Side-chain substitutions in an antibody Fv against a Roseivivax protein

The target was the nickel uptake substrate-specific transmembrane region from Roseivivax.

Target sequence, possibly a single domain: MIGRRACGFLAIALCSAQSVAAHHFNVYAWTDCQVIEVRATSESGKLAATGDIRLRDDGGNIVGSYDLAPGEATEVPLDGVDLSGGLRVEVQSGPHEDYWQLTQEDIARACAS

Starting heavy and light chains, each numbered sequentially: VH: QVQLVQSGAEVKKPGSSVKVSCKASGGNIRLFRISWVRQAPGQGLEWMGWILPSLDVANYAQKFQGRVIITADESSNTAYMELNSLKSEDTAVYYCAKFQAFPSDSKGTAGYAALGIWGQGTMVTVSS VL: DIVLTQTPLSLPVSLGDQASISCRSSQSLLSDNGNSRLHWYLQKPGQSPKLLIYKASNRASGVPDRFSGSGSGTDFTLKISRVEAEDLGVYFCSQTDYKGKVTFGAGTKLELK

Co-folded model of the target and the binder:
């Protein structure tokens, strides 16, 4: 997510060469075929204290909802969901939101012996 | 309420095959992970493998690799376990069981799941 | 491979006794979130196994509070505060690893003396 030139919004010398670096809220997810491990960091690697996890299928339907574990990675079950189109792992923590896409191939590779 | 109902008892000759069915009700099998576990008379439980129907992926215990085939049929809401090249030591009760997630604990995670729902078992006897 | 060792293999009791069953794992079952992936099942005579305790200490739905699980990492205990006739049968500890491979202990037969 990068800063775009905002000359259309702000016509000025204050449009300095150092565009404001946003704090990135970063979501990583992976699976071992039993659980999805979800990590959400709100600054230099610090895990978010609170938040909501939503799993979406390839049709955009919410197929799972969970709370972030406070201050640690959250293990979300790989259960009760249709995996054929992969899963979008969305995390919202206050005003922050990000996602990680687990493809069907990612999940299938994890589930293969 | 999810329930798993298995096919009836079978008597087989050595060298033959058996296919045990596990019909689900109260849920759609494409959303389940189904394990197969067997128990020889007077002995403990032995995991054989599982299937994840929505990915069409099966995983087998090494001991049974090459002899067991686990499948699912979404149209009949039924999982199957086929064991080939039967021997007398394959005489056992065969169970299907569904992987079960649990409510979040105080840390907000479900953790690794257990086999929460079991079929009634199918006795397979292999004798000369 | 993970090996689960149960002791004792046979536990004769009188009704009303306290019972204690041990399970030791050859490797730590502790996950990153501090939970241990150790489960307990009861198989009553003539019945299929039934989940009793999940994640070392959590009672499954409908399990009476006389059952309690404890332990973490490699050493686990199932206790029954007052044995009733319906508690007789074989108790198995079990784990599911990150690849979905399930192992069981050999079982502990709780029986009348």
């Amino acid at each position: 997510m990068i800063g775009r030139r905002a000359c259309g919004f702000l016509a000025i010398a204050l449009c300095s060469a150092q565009s404001v670096a946003a704090h990135h809220f970063n979501v990583y997810a992976w699976t071992d075929c039993q659980v999805i491990e979800v990590r959400a960091t709100s600054e230099s690697g610090k895990l978010a204290a609170t938040g909501d996890i939503r799993l979406r299928d390839d049709g955009g339907n919410i197929v799972g909802s969970y709370d972030l574990a406070p201050g640690e990675a959250t293990e979300v079950p790989l259960d009760g969901v249709d995996l054929s189109g992969g899963l979008r792992v969305e995390v919202q923590s206050g005003p922050h939101e990000d996602y990680w896409q687990l493809t069907q191939e990612d999940i299938a590779r994890a589930c293969a012996s | 309420q999810v329930q798993l109902v298995q096919s009836g008892a079978e008597v087989k000759k050595p060298g033959s095959s058996v296919k045990v069915s596990c019909k689900a009700s109260g849920g759609n099998i494409r959303l389940f992970r189904i394990s197969w576990v067997r128990q020889a008379p007077g002995q403990g439980l032995e995991w054989m493998g599982w299937i994840l129907p929505s990915l069409d992926v099966a995983n087998y215990a090494q001991k049974f690799q090459g002899r067991v085939i686990i499948t699912a049929d979404e149209s009949s809401n039924t999982a199957y376990m086929e064991l080939n090249s039967l021997k007398s030591e394959d005489t056992a009760v065969y169970y299907c069981a569904k992987f079960q997630a649990f409510p979040s604990d105080s840390k907000g995670t479900a953790g690794y799941a257990a086999l929460g729902i079991w079929g009634q078992g199918t006795m397979v006897t292999v004798s000369s | 491979d993970i090996v689960l060792t149960q002791t004792p293999l046979s536990l004769p009791v009188s009704l009303g006794d306290q019972a204690s069953i041990s399970c030791r794992s050859s490797q730590s079952l502790l996950s990153d979130n501090g939970n241990s992936r150790l489960h307990w099942y009861l198989q009553k005579p003539g019945q299929s196994p039934k989940l009793l305790i999940y994640k070392a200490s959590n009672r499954a739905s409908g399990v009476p509070d006389r059952f309690s699980g404890s332990g973490s990492g490699t050493d686990f205990t199932l206790k029954i505060s007052r044995v009733e006739a319906e508690d007789l049968g074989v108790y198995f500890c079990s784990q599911t690893d990150y690849k979905g491979k399930v192992t069981f202990g050999a079982g502990t037969k709780l029986e009348l003396k």

All structures and effects on binding described here were computed predictions rather than measurements.

The first mutant was heavy Leu55→Lys/Ala110→Leu/Gly111→Ala. Leu55 had rested against target Leu83, Gln104 and Ile107, Ala110 had touched target Pro77 and shared a backbone hydrogen bond with Glu75, and Gly111 had grazed target Val35. The substitutions were predicted to compromise affinity severely. No reliable binding pose emerged, although placing a charge among largely nonpolar neighbors was one plausible cause.

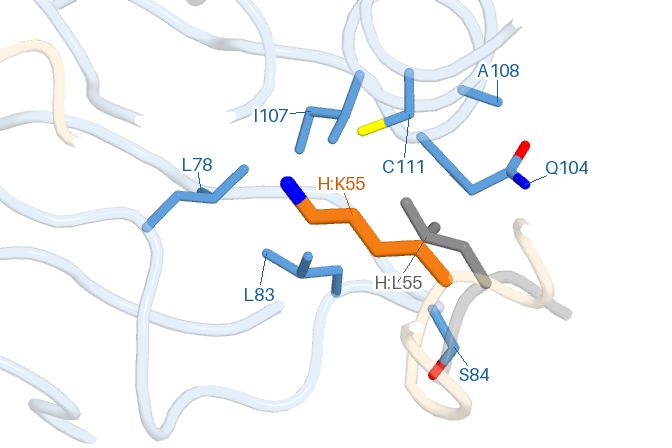
Heavy Leu55→Lys is overlaid on the earlier pose near target Leu83, Gln104 and Ile107, with the old side chain gray, the new one orange and target residues blue. Only one of the repeated predictions is pictured each time, with dashes for its possible hydrogen bonds; only those that persist from model to model count as bonds in the text.

In heavy Ser54→His/Thr109→Asn/Ala110→Phe, the same alanine changed along with Thr109, which had touched target Glu75, and Ser54, which had met target Asp82 and hydrogen-bonded to the Leu83 backbone. This binder was a far weaker predicted hit than the running best, still the starting design. It could not be placed with confidence, perhaps because the new rings crowded sites suited to smaller residues.

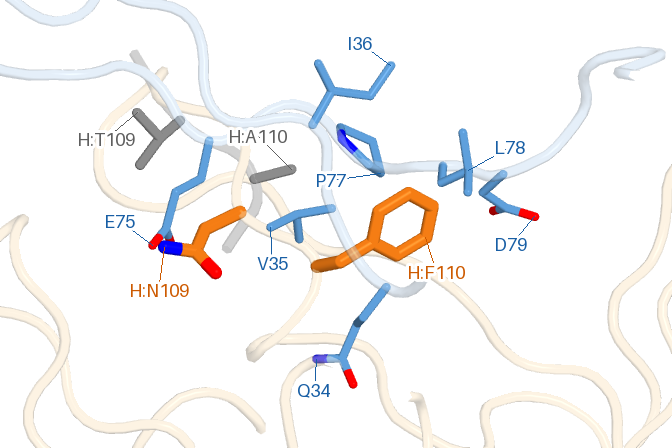
Heavy Thr109→Asn/Ala110→Phe is overlaid on the earlier pose near target Glu75 and Pro77.

Next came heavy Arg33→Ser/Phe99→His/Tyr112→Ala. Arg33 had hydrogen-bonded to the target's Cys33 backbone, Phe99 had brushed target Gln34 and Asp79, and Tyr112 had hydrogen-bonded to target Asp32 while covering Gln34 and Val35. What these substitutions produced was much weaker predicted binding. The pose was uncertain, but shortening two contacting side chains together may have removed too much support.

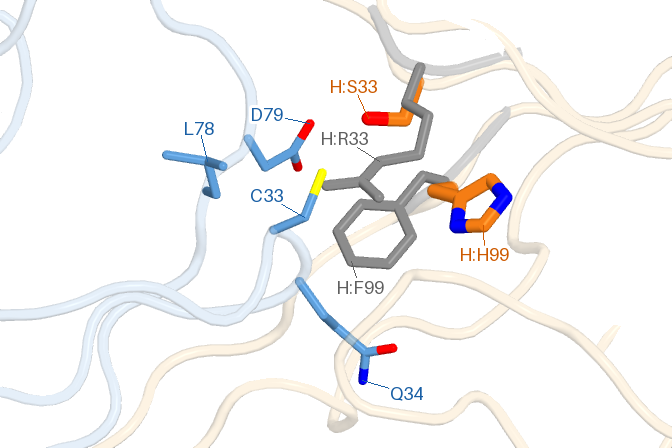
Heavy Arg33→Ser/Phe99→His is overlaid on the earlier pose near target Cys33, Gln34 and Asp79.

Heavy Phe102→Leu was combined with light Ser31→Arg/Thr96→Asp. Phe102 had made no lasting contact, Ser31 had grazed target Glu75, and Thr96 had leaned on target Gln34. In predicted binding this mutant outperformed the running best, which it replaced. Light Arg31 formed salt bridges with target Asp32, Glu37 and Glu75, light Asp96 hydrogen-bonded to target Gln34, and heavy Leu102 remained uninvolved. Light Arg37 also gained a salt bridge to target Glu75. Positive charge facing this acidic cluster probably helped, though no substitution was tested alone.

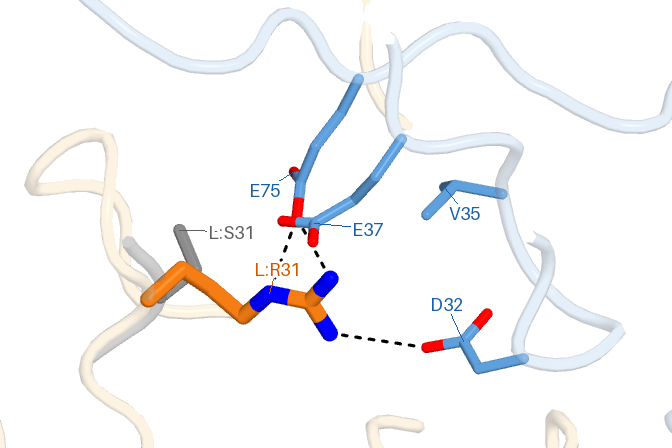
Light Ser31→Arg is shown with target Asp32, Glu37 and Glu75.

Heavy Ala110→Val altered a residue that now lay against target Tyr66 and Val76. The mutant was predicted to engage the target about as strongly as the running best did, and was not kept. Valine retained only the Tyr66 contact, and heavy Ala101 lost its hold on target Asp79. A modest enlargement seemed tolerable but unrewarding.

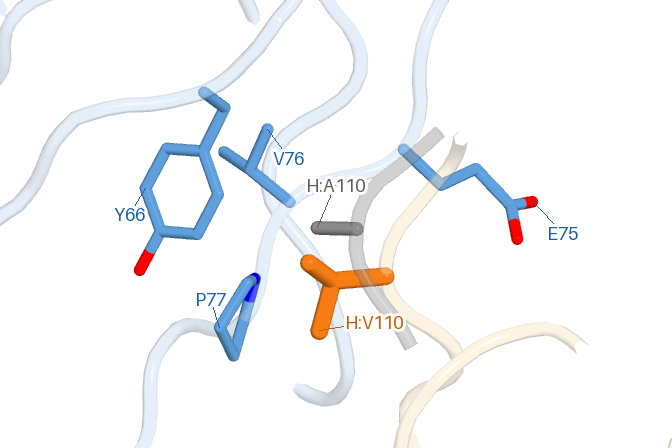
Heavy Ala110→Val is shown with target Tyr66 and Val76.

Heavy Arg30→Lys/Gly108→His was paired with light Arg31→Glu. Arg30 had formed a salt bridge to target Asp82 and a hydrogen bond to Ser84, Gly108 had skimmed target Asp67, and Arg31 had bridged the acidic cluster. Carrying these substitutions, the binder was expected to attach far less firmly. No dependable pose was found. Repulsion between the new glutamate and the cluster was a likely contributor, although the heavy-chain changes could also have mattered.

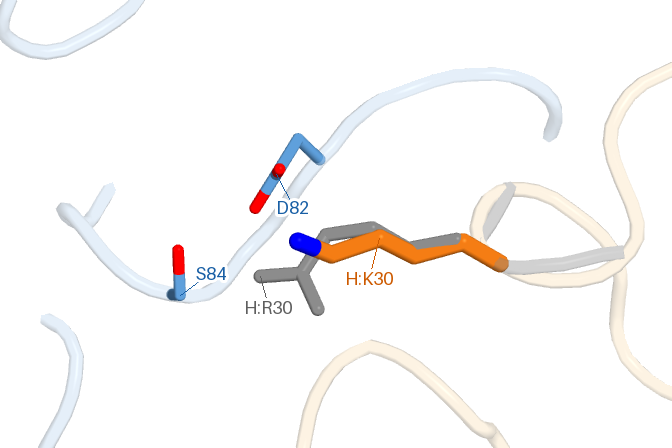
Heavy Arg30→Lys is overlaid on the earlier pose near target Asp82 and Ser84.

Heavy Asn59→Gly replaced a side chain that had hydrogen-bonded to the backbone of target Cys111. The substitution compromised predicted affinity. Glycine made no consistent contact, suggesting that the amide's bond had been useful, though added flexibility may also have carried a cost.

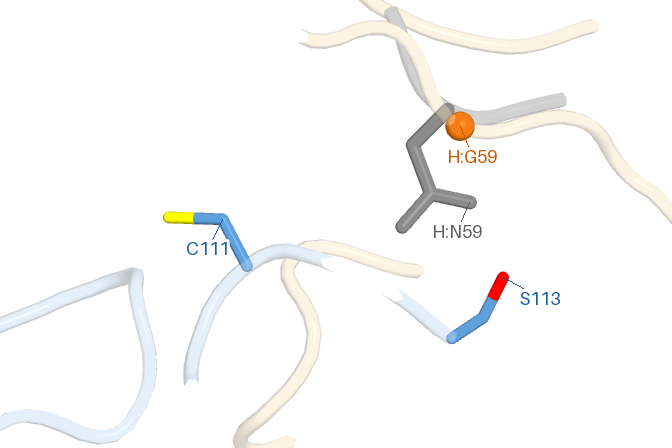
Heavy Asn59→Gly is shown with target Cys111 and Ser113.

Light Asp97→Gln changed a residue lying close to target Asp32. This binder was a stronger predicted hit and became the running best. Gln97 only brushed target Asp32, and light Asn33 lost its hydrogen bond to target Glu75. The gain therefore probably came from relieving repulsion between two carboxylates, which can improve an interface without adding a bond.

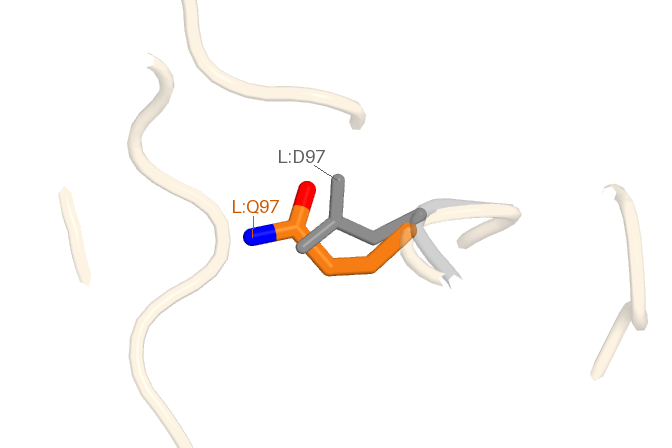
Light Asp97→Gln is shown with no target residue near enough to be drawn.

In heavy Val57→Leu/Phe99→Leu/Ala101→Ser, the valine had contacted target Cys111, the phenylalanine had grazed target Gln34 and Asp79, and the alanine by now had no steady partner. What the combination produced was tighter predicted binding, and it was carried forward. Ser101 hydrogen-bonded to target Asp79 through both backbone and side chain, while Leu57 stayed on target Cys111 and Leu99 remained marginal. Heavy Arg33, light Asn33 and light Lys99 also gained hydrogen bonds. The new hydroxyl offered a plausible explanation, but its share could not be separated.

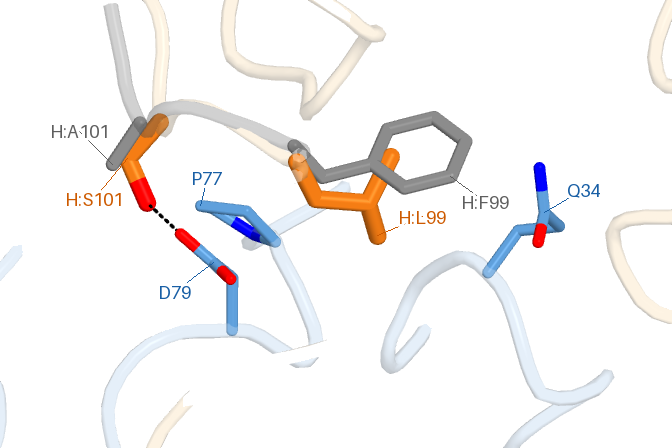
Heavy Phe99→Leu/Ala101→Ser is shown with target Gln34, Pro77 and Asp79.

Heavy Leu31→Ile exchanged a residue that lay along target Gly80, Val81 and Asp82 and shared a backbone hydrogen bond with Gly80. The mutant's modelled binding paralleled that of the running best, which was retained. Isoleucine preserved all these contacts, so the branching of the side chain apparently mattered little.

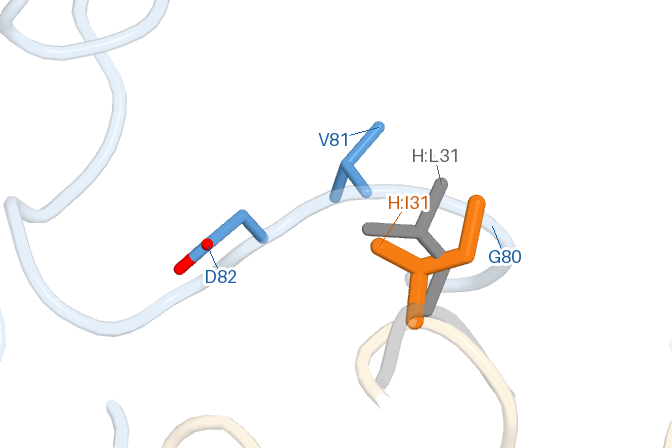
Heavy Leu31→Ile is shown with target Gly80, Val81 and Asp82.

That leucine changed again in heavy Leu31→Asn/Gly111→Glu/Tyr112→Leu. Gly111 had skimmed target Glu75, and Tyr112 had hydrogen-bonded to target Gln34 and touched Val35. This mutant was predicted to engage the target about as strongly as the running best did, and was set aside. Asn31 kept the backbone bond and added a hydrogen bond to the target's Asp82 backbone, Glu111 scarcely reached target Pro77, and Leu112 spread over target Gln34, Val35, Pro77 and Asp79. Light Arg37 lost its salt bridges, while light Arg31 gained one to target Glu75. Gains and losses may have cancelled.

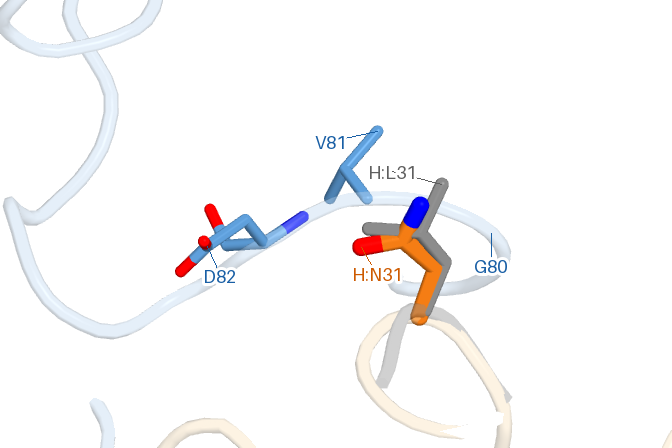
Heavy Leu31→Asn is shown with target Gly80, Val81 and Asp82.

In heavy Arg30→Ser/Lys107→Ile/Gly111→Tyr, the arginine had held target Asp82 and Ser84, the lysine had no regular partner, and the glycine had grazed target Glu75. Carrying these substitutions, the binder was expected to attach much less firmly. Tyr111 met target Tyr66 and Pro77 and made a backbone bond with Glu75, but neither Ser30 nor Ile107 held a contact, and heavy Tyr112 and light Gly100 lost hydrogen bonds to target Gln34. The added packing presumably could not repay these losses and the missing salt bridge.

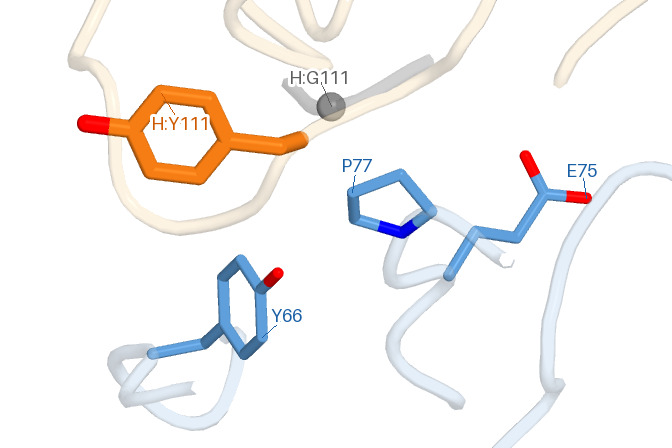
Heavy Gly111→Tyr is shown with target Tyr66, Glu75 and Pro77.

Heavy Ser54→Phe accompanied light Arg31→Tyr/Asn33→His. Ser54 had bonded to the target's Leu83 backbone, Arg31 to target Asp32, and Asn33 to target Glu75. The substitutions greatly compromised predicted affinity. Phe54 settled against target Leu83 and Ser84, Tyr31 against target Glu75, and His33 against target Glu72. Aromatic packing appeared to be a poor exchange for hydrogen bonds and a salt bridge.

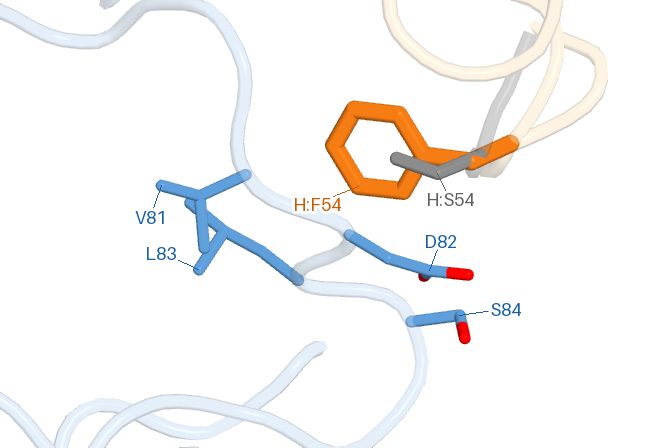
Heavy Ser54→Phe is shown with target Asp82, Leu83 and Ser84.

Heavy Leu52→Arg/Leu57→Asn/Leu99→Pro replaced leucines that had touched target Leu83, Cys111 and, faintly, Asp79, respectively. This binder was a far weaker predicted hit than the running best. Arg52 hydrogen-bonded to the backbones of target Cys33 and Leu78, but Asn57 hardly reached target Cys111, and heavy Ser101 lost its backbone bond to target Asp79. Reduced nonpolar contact and a loop constrained by proline may have outweighed the new bonds.

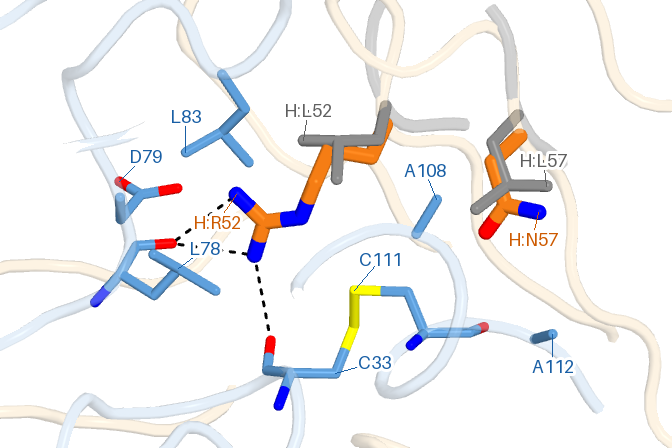
Heavy Leu52→Arg/Leu57→Asn is shown with target Cys33, Leu78, Leu83 and Cys111.

The best design overall carried heavy Val57→Leu/Phe99→Leu/Ala101→Ser/Phe102→Leu and light Ser31→Arg/Thr96→Asp/Asp97→Gln. Its interface was modelled with confidence, and its predicted binding far exceeded that of the starting design.

Final sequences: VH: QVQLVQSGAEVKKPGSSVKVSCKASGGNIRLFRISWVRQAPGQGLEWMGWILPSLDLANYAQKFQGRVIITADESSNTAYMELNSLKSEDTAVYYCAKLQSLPSDSKGTAGYAALGIWGQGTMVTVSS VL: DIVLTQTPLSLPVSLGDQASISCRSSQSLLRDNGNSRLHWYLQKPGQSPKLLIYKASNRASGVPDRFSGSGSGTDFTLKISRVEAEDLGVYFCSQDQYKGKVTFGAGTKLELK

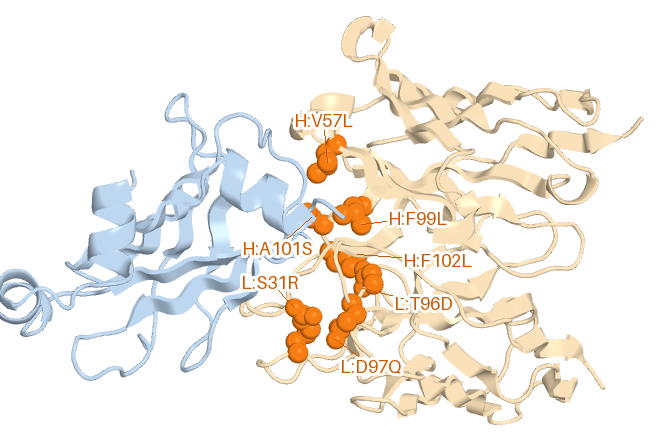
The final complex is shown with the target pale blue, the binder pale orange and side chains that differ from the start as orange spheres.

The predictions favored a binder that complemented this target's acidic surface. That meant arginine at heavy 30 facing target Asp82, arginines at light 31 and 37 facing the patch around target Asp32 and Glu75, and a neutral residue at light 97. Hydrogen bonds came from heavy Arg33, Ser54, Asn59 and Ser101 and light Asn33 and Asp96, while heavy Trp50, Leu52, Leu55 and Leu57 supplied nonpolar contact around target Cys33, Leu83 and Cys111. Of these preferences, only those at light 97 and heavy 59 were isolated by single substitutions.

Heavy 31, which bonded through its backbone, tolerated several side chains, and heavy 110 accepted valine. The predictions disfavored removing the heavy Asn59 amide or placing negative charge beside target Asp32, along with combinations that put large side chains at heavy 54 or 110, or polar ones in place of the contacting leucines at heavy 52, 55 and 57.